Scientist: The target is a YcnI-like domain-containing protein from Pseudomonadota, possibly one domain of it: MKFTLAAGLMALLGLATAAQAHVTLETTQAAAGSYYKAVLRVGHGCDGADTTRLRVRIPDGVLAAKPQPKAGWTLDLTQGKYEQPQTLHGAPVESGVREISWSGGLPDAYYDEFVFRAYLSDALKPGQTVYFPVVQECGQSVSRWIDTSGDPDAKGPAPGVKIVAPAHEGEGGGHGHHH

The starting design is a 73-residue minibinder: QPIDLDDLSLADQDALYDWYFRNAQRGGAKSPAAYRAAQVRKFLKSPAGQRLKKKNGLTIEELESLAKQVLRQ

Folding the sequences together gives this model.
Amino acid sequence: MKFTLAAGLMALLGLATAAQAHVTLETTQAAAGSYYKAVLRVGHGCDGADTTRLRVRIPDGVLAAKPQPKAGWTLDLTQGKYEQPQTLHGAPVESGVREISWSGGLPDAYYDEFVFRAYLSDALKPGQTVYFPVVQECGQSVSRWIDTSGDPDAKGPAPGVKIVAPAHEGEGGGHGHHH
Amino acid sequence: QPIDLDDLSLADQDALYDWYFRNAQRGGAKSPAAYRAAQVRKFLKSPAGQRLKKKNGLTIEELESLAKQVLRQ
Repeated sequence: MKFTLAAGLMALLGLATAAQAHVTLETTQAAAGSYYKAVLRVGHGCDGADTTRLRVRIPDGVLAAKPQPKAGWTLDLTQGKYEQPQTLHGAPVESGVREISWSGGLPDAYYDEFVFRAYLSDALKPGQTVYFPVVQECGQSVSRWIDTSGDPDAKGPAPGVKIVAPAHEGEGGGHGHHH
Repeated sequence: QPIDLDDLSLADQDALYDWYFRNAQRGGAKSPAAYRAAQVRKFLKSPAGQRLKKKNGLTIEELESLAKQVLRQ
């Protein structure tokens, strides 16, 4: 009887731990043609090691990305060309932030958030998912959240936001997308 | 000749994963399997893939096997 109870508890703890391992986004839906606040959630290090650096790739269609300042962390931005023509507020844009890197320390026992704001291009199609591949560095070890396949069984899925239709055509109209 | 990711130097393993980090953008792929197949083909044709192949003396089949291991194909 005692062994059966112990086996059940181990199974429950294992499932809970696995569910908390992924780097994820707080908000997983957003309208094309809007500013999006990306909140990357980190609940664990790499196999128990502390996080020392978080890198996120900014895909085509995600424009004017700006990270929120984070006390105690060093921010680095990598500029690069977009692969496809981009337009921001009626003006052509050839390049922008393509990677954001936070360097610092996050103990494995603590939770933290890594935040940036960006414009989701008007050209993004409702129903597509925009992925933000993440590399989480923990000194000598690394966790990679770079699988953009949409496979529910992926071991290292990239965080993603599903694009929905804009609430208003050209402003106005009483839907909840502006709130 | 079976080849494992762990047979590569750490620098070459990092280069392979970094290519996917920078280039693994899902377009109009119909399924995860179709997406993974497309990404393997893209890597095989890439300058990074060709450099890795040349540096390690790999056949195209060995390079493909490494790419699949990264994407769990």

Where do they meet?

Colleague: Binder helix 1 lies against target strands bearing R55, R57, E99 and R144. The following loop and helix 2 meet the target loop from I146 to D151. Every structure and every effect on binding here is a computational prediction, not a measurement.

Scientist: Each trial starts from the best design so far, the parent. If we introduce F21S, should we expect the binder to improve?

Colleague: No, expect a large decline. In helix 1, F21 rests against target R55, V56, R57, E99, P133, V134, V135 and I146. With serine there is no reliable placement, probably because so small a side chain leaves that patch uncovered.

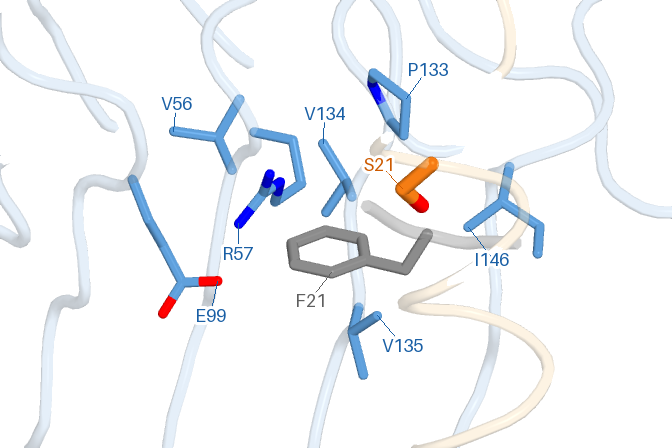
F21S beside target V56, R57, P133 and I146, with the old side chain gray, the new one orange and target residues blue. Here and below, any dashes link polar atoms that lie close in one sampled model; the text counts only contacts that most of the models share.

Scientist: Is Y20K bad news for binding?

Colleague: Yes, it is predicted to be very bad news. Y20 in helix 1 only grazes target I146, yet the lysine variant cannot be placed with confidence. That contact hardly explains the loss; perhaps the ring supports the binder's own fold.

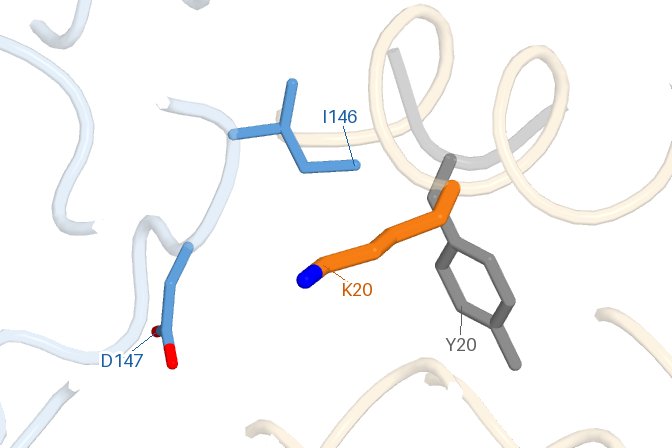
Y20K laid onto the parent's pose, near target I146 and D147.

Scientist: Would F21Y with P32A count as affinity-maturing?

Colleague: Yes, predicted affinity matures, and this becomes the parent. Y21 keeps the phenylalanine's packing and adds hydrogen bonds to target E99 and the R57 backbone, so its hydroxyl seems to suit the patch's polar edge. In helix 2, A32 sits against target S149 and D151 as proline did. Binder L71 also comes to rest on target D147. Neither change can take sole credit.

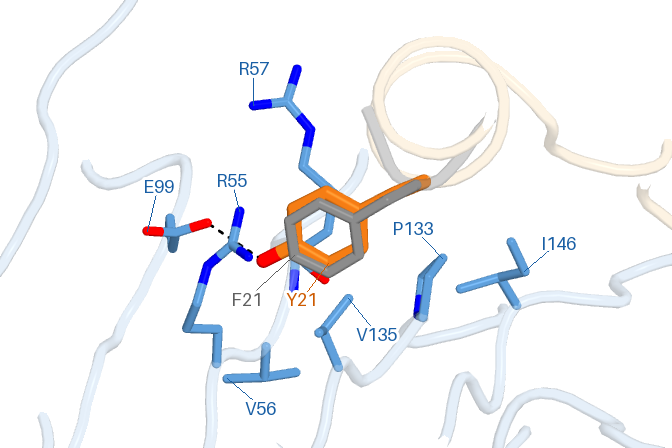
F21Y among target R55, R57, E99, P133 and I146.

Scientist: Should we expect R22H with R36Y to improve on that?

Colleague: No, expect a decline. H22 in helix 1 keeps the packing and backbone hydrogen bond with target R57. In helix 2, Y36 still bonds to target S149 but loses arginine's salt bridges to D147 and D151. That lost charge pairing is a plausible cause, though either change could contribute.

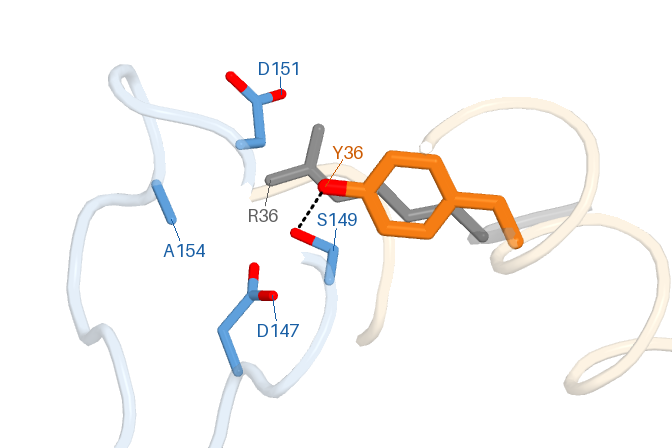
R36Y beside target D147, S149 and D151.

Scientist: Is Y21F with L52V bad news?

Colleague: Yes, modelled binding is worse. F21 packs as before but cannot make the hydroxyl's bonds to target R57 and E99, and binder L71 leaves target D147. Position 52, in helix 3, has no lasting target contact either way. The hydroxyl is the likelier explanation, but valine might disturb the fold.

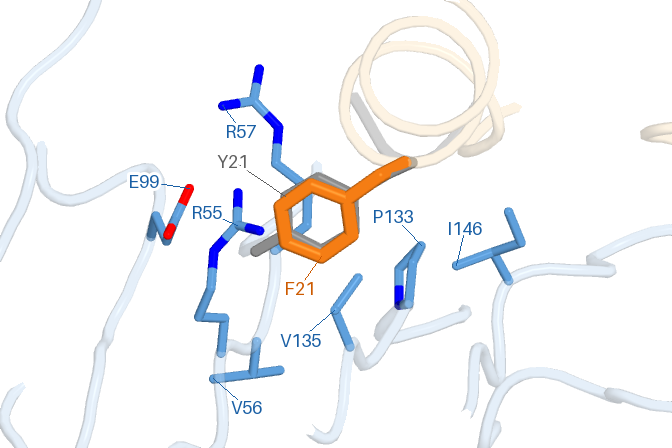
Y21F among target R55, R57, E99 and P133.

Scientist: Would R26Q with L71K mature affinity?

Colleague: No, predicted affinity erodes sharply. In the parent, loop residue R26 lies against target S149 and bonds to its backbone, while L71 in helix 4 rests on target D147. The variant has no dependable pose. Both contacts may be disrupted, and the trial cannot separate them.

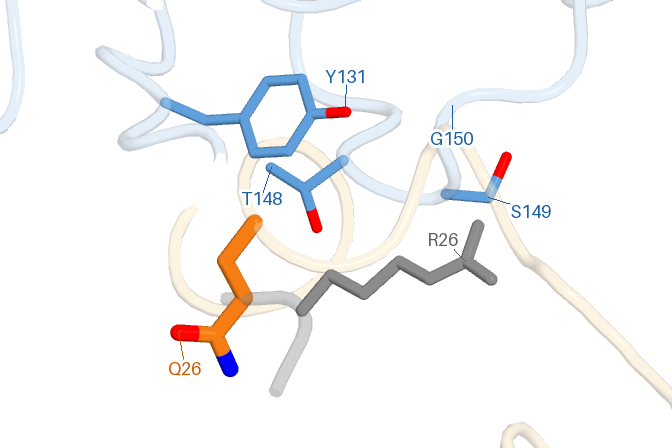
R26Q laid onto the parent's pose, near target Y131, T148 and S149.

Scientist: If we introduce R22H alone, should the binder improve?

Colleague: No, expect a decline. Histidine removes a positive charge close to target R57 and still packs there, but this time the backbone hydrogen bond is missing. Arginine's fit apparently outweighs the repulsion.

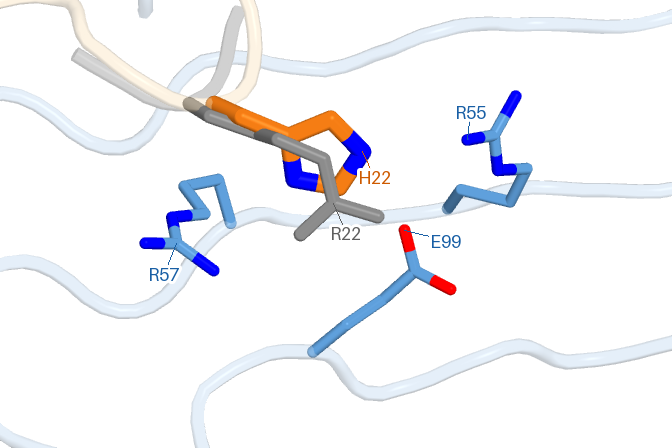
R22H beside target R55, R57 and E99.

Scientist: Is Y20R with R36K bad news for binding?

Colleague: Yes, a large loss is predicted. The parent's Y20 brushes target I146, and its R36 pairs with target D147 and D151; the variant's position is uncertain. Lysine keeps the charge at 36 but lacks arginine's broad hydrogen-bonding group. Given Y20K, though, the change at 20 might be enough.

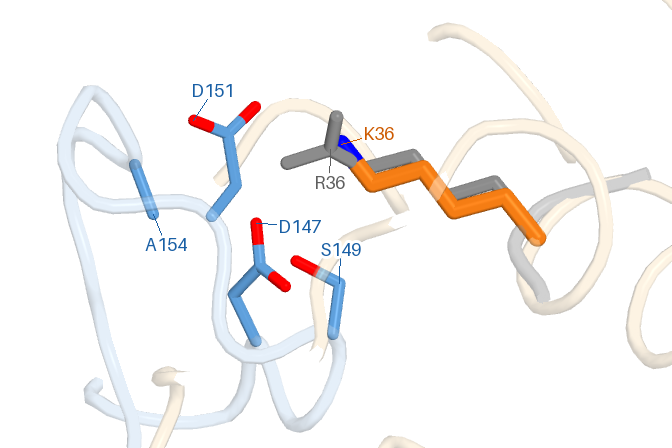
R36K laid onto the parent's pose, near target D147, S149 and D151.

Scientist: Would Y35D with R36K be considered affinity-maturing?

Colleague: No, computed affinity falls steeply. Y35 in helix 2 covers target T148 and S149 and hydrogen-bonds to T148, whereas the variant finds no convincing placement. Aspartate removes the ring and brings negative charge toward an acidic loop, which could compound any cost of the lysine.

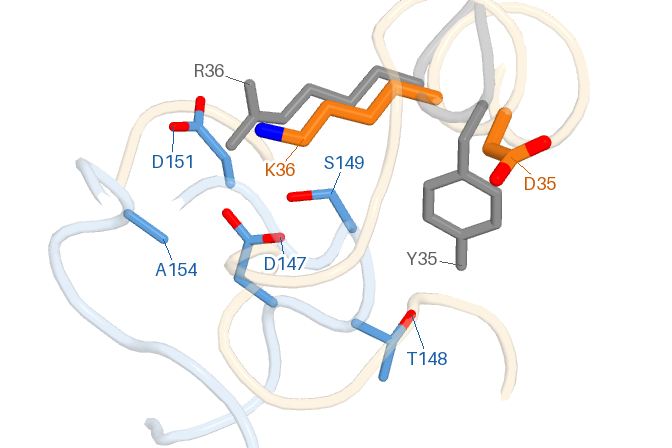
Y35D and R36K laid onto the parent's pose, near target D147, T148, S149 and D151.

Scientist: Should we expect an improvement from R36Y by itself?

Colleague: No, expect a decline. Tyrosine hydrogen-bonds to target D147 and S149, but the salt bridges and the packing against D151 disappear, as does binder L71's contact with D147. A neutral hydrogen-bond donor seems a poor substitute for a cation here.

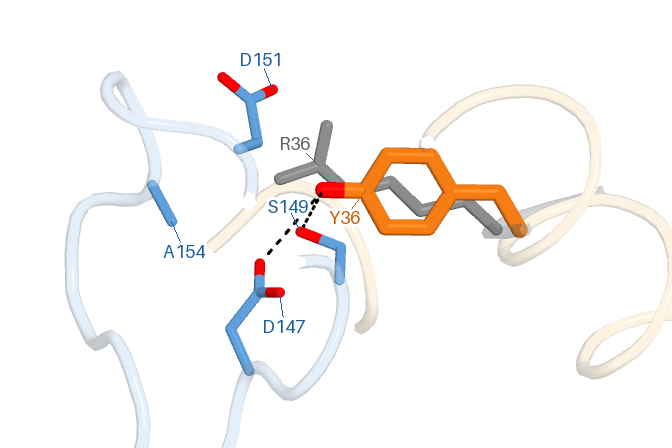
R36Y beside target D147, S149, D151 and A154.

Scientist: Is L71I bad news?

Colleague: Yes, predicted binding weakens. Leucine sits against target D147, while isoleucine scarcely reaches it, perhaps because it branches closer to the backbone. Binder Y20 gains packing on target I146, and binder K42 a salt bridge to target E83, but these evidently do not compensate.

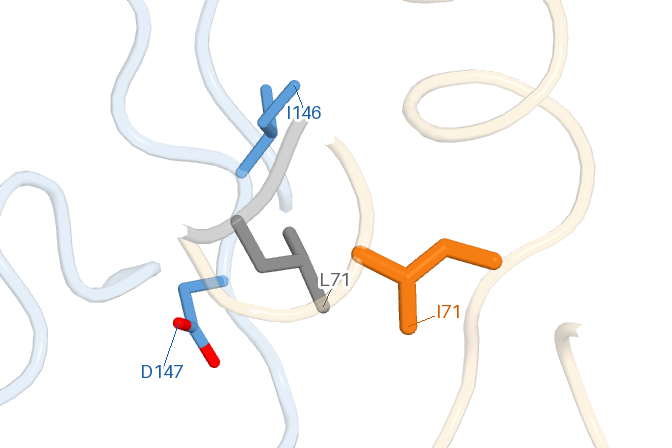
L71I beside target I146 and D147.

Scientist: Would Q73R be an affinity-maturing change?

Colleague: No, predicted affinity stays about flat, so the parent is kept. The binder's last residue only skims target K155 with either side chain, which may be why it matters little. The bridge from binder K42 to target E83 appears again, without evident benefit.

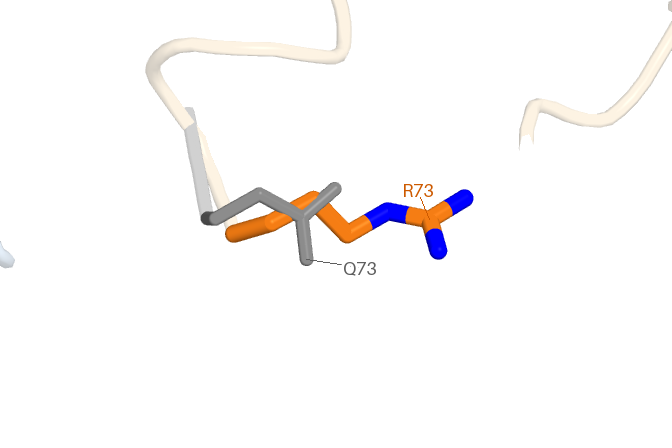
Q73R, with no target residue close enough to be drawn.

Scientist: If we introduce R22F and Q25R, should the binder improve?

Colleague: No, expect a large decline. F22 still leans on target R57 but loses the backbone hydrogen bond. In the binder's loop, R25 trades glutamine's bond to the target Y131 backbone for a salt bridge with E83. The lost bonds may position this segment better than the new bridge does, but each change's share is unknown.

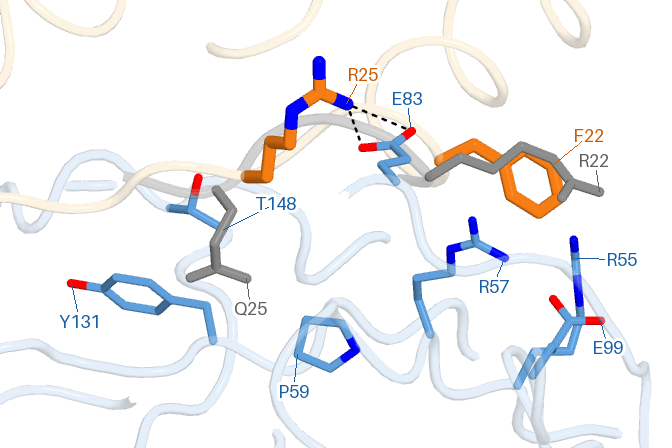
R22F and Q25R among target R57, P59, E83 and Y131.

Scientist: Is Y21E bad news for binding?

Colleague: Yes, very bad news in the predictions. Tyrosine spans the patch around target V56, P133 and V135 and bonds to E99; glutamate yields no trustworthy pose. As with serine, losing the ring probably matters, and a negative charge near E99 may add to the cost.

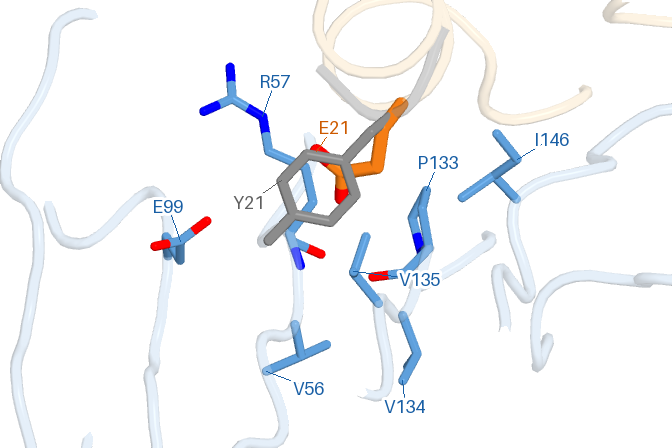
Y21E laid onto the parent's pose, near target V56, E99, P133 and V135.

Scientist: Would A24G mature affinity?

Colleague: Yes, predicted affinity rises, and this becomes the parent. Both alanine and glycine at this loop position make only light contact with target P133 and T148. Binder R22 now also lies near the like charge of target R55, so the contacts do not explain the gain. Glycine may let the backbone turn more easily after helix 1.

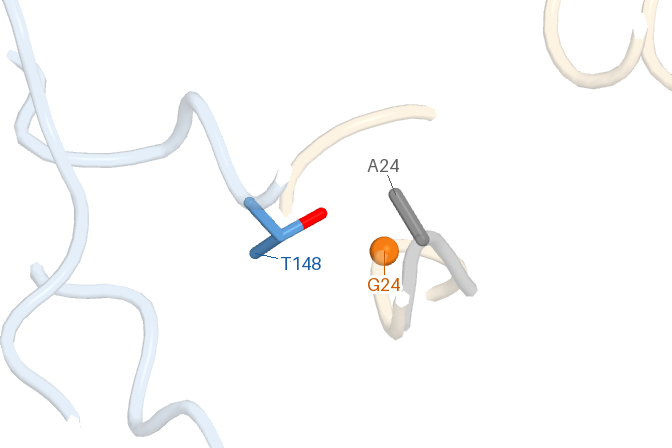
A24G beside target T148.

Scientist: Should we expect Y21F with R36Y to improve this parent?

Colleague: No, expect a decline. F21 loses the hydrogen bonds to target R57 and E99. Y36 packs against and bonds to target D147 and S149, but forms no salt bridges. Binder G24 and R26 gain backbone bonds to target T148, while A32 leaves target S149 and L71 leaves D147. The new bonds seem insufficient to offset the losses.

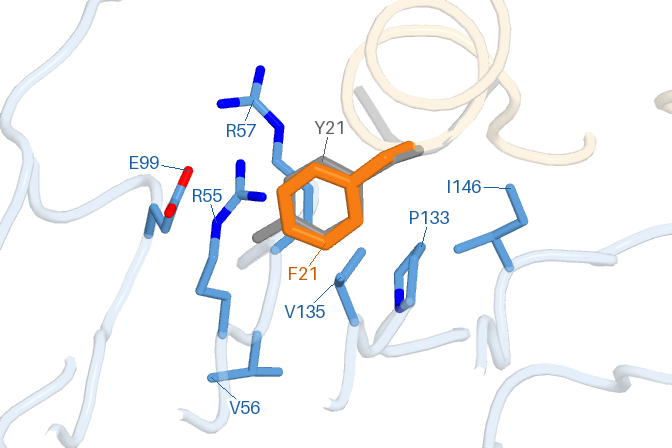
Y21F among target R57, E99, P133 and I146.

Scientist: Is D4E with R36Y bad news?

Colleague: Yes, weaker binding is expected. Neither acid at binder loop position 4 keeps a target contact. Y36 again gives up the salt bridges to target D147 and D151, and binder A32 slips off target S149, although Q25 gains a backbone bond to target T148. Since R36Y hurts alone, it is the likelier cause.

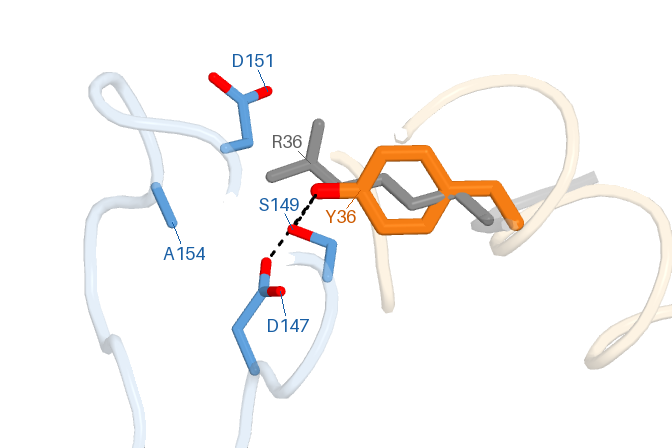
R36Y near target D147, S149 and D151.

Scientist: Would R36Y with F43Q count as affinity-maturing?

Colleague: No, modelled affinity erodes severely. The change at 36 removes the charged partner of target D147 and D151, and the variant cannot be placed reliably. F43 in helix 2 has no persistent target contact, but the other R36Y variants all keep a pose, which suggests that its ring supports the binder's fold.

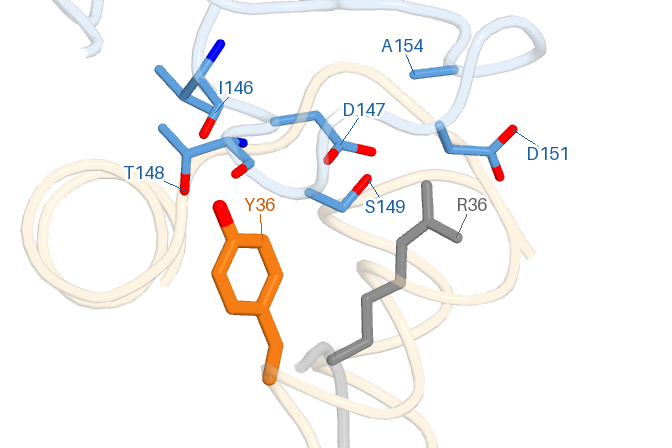
R36Y laid onto the parent's pose, near target I146, D147, S149 and D151.

Scientist: Which design is best overall?

Colleague: The one carrying F21Y, P32A and A24G, which is predicted to bind far better than the start and has a confidently modelled interface: QPIDLDDLSLADQDALYDWYYRNGQRGGAKSAAAYRAAQVRKFLKSPAGQRLKKKNGLTIEELESLAKQVLRQ

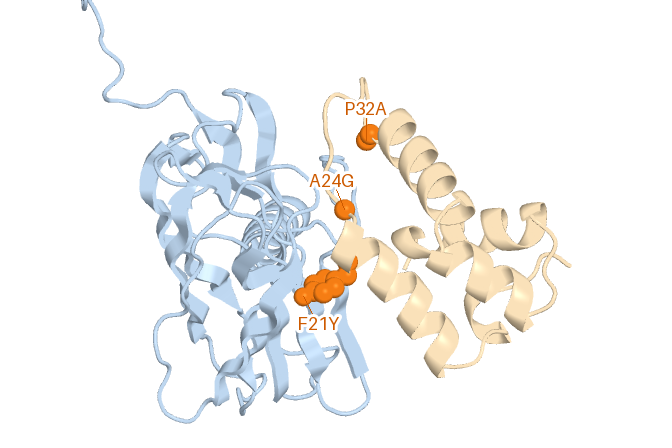
The whole final complex, with the target pale blue, the binder pale orange and the side chains that differ from the start as orange spheres.

Scientist: What does this target want from a binder?

Colleague: On the strands, the predictions favor an aromatic ring at binder position 21, probably best as a tyrosine that bonds to target R57 and E99. Beside it, arginine at 22 is preferred to histidine despite the positive charges nearby. Binder D14 and D18 pair with target R144 and R55, respectively, and Y17 rests on R144, though no trial tests those three.

At the target's acidic loop, they favor arginine at 36 to bridge D147 and D151, and leucine at 71 against D147. Binder Q25, R26 and Y35 supply hydrogen bonds and A32 supplies packing, but each is changed only in a pair. Glycine is preferred to alanine at 24.

The predictions argue against a small polar or acidic residue at 21, tyrosine at 36 and isoleucine at 71. They also discourage putting a positive charge in place of Y20 or, less certainly, glutamine in place of F43: a ring with little or no target contact may still hold the binding surface in shape.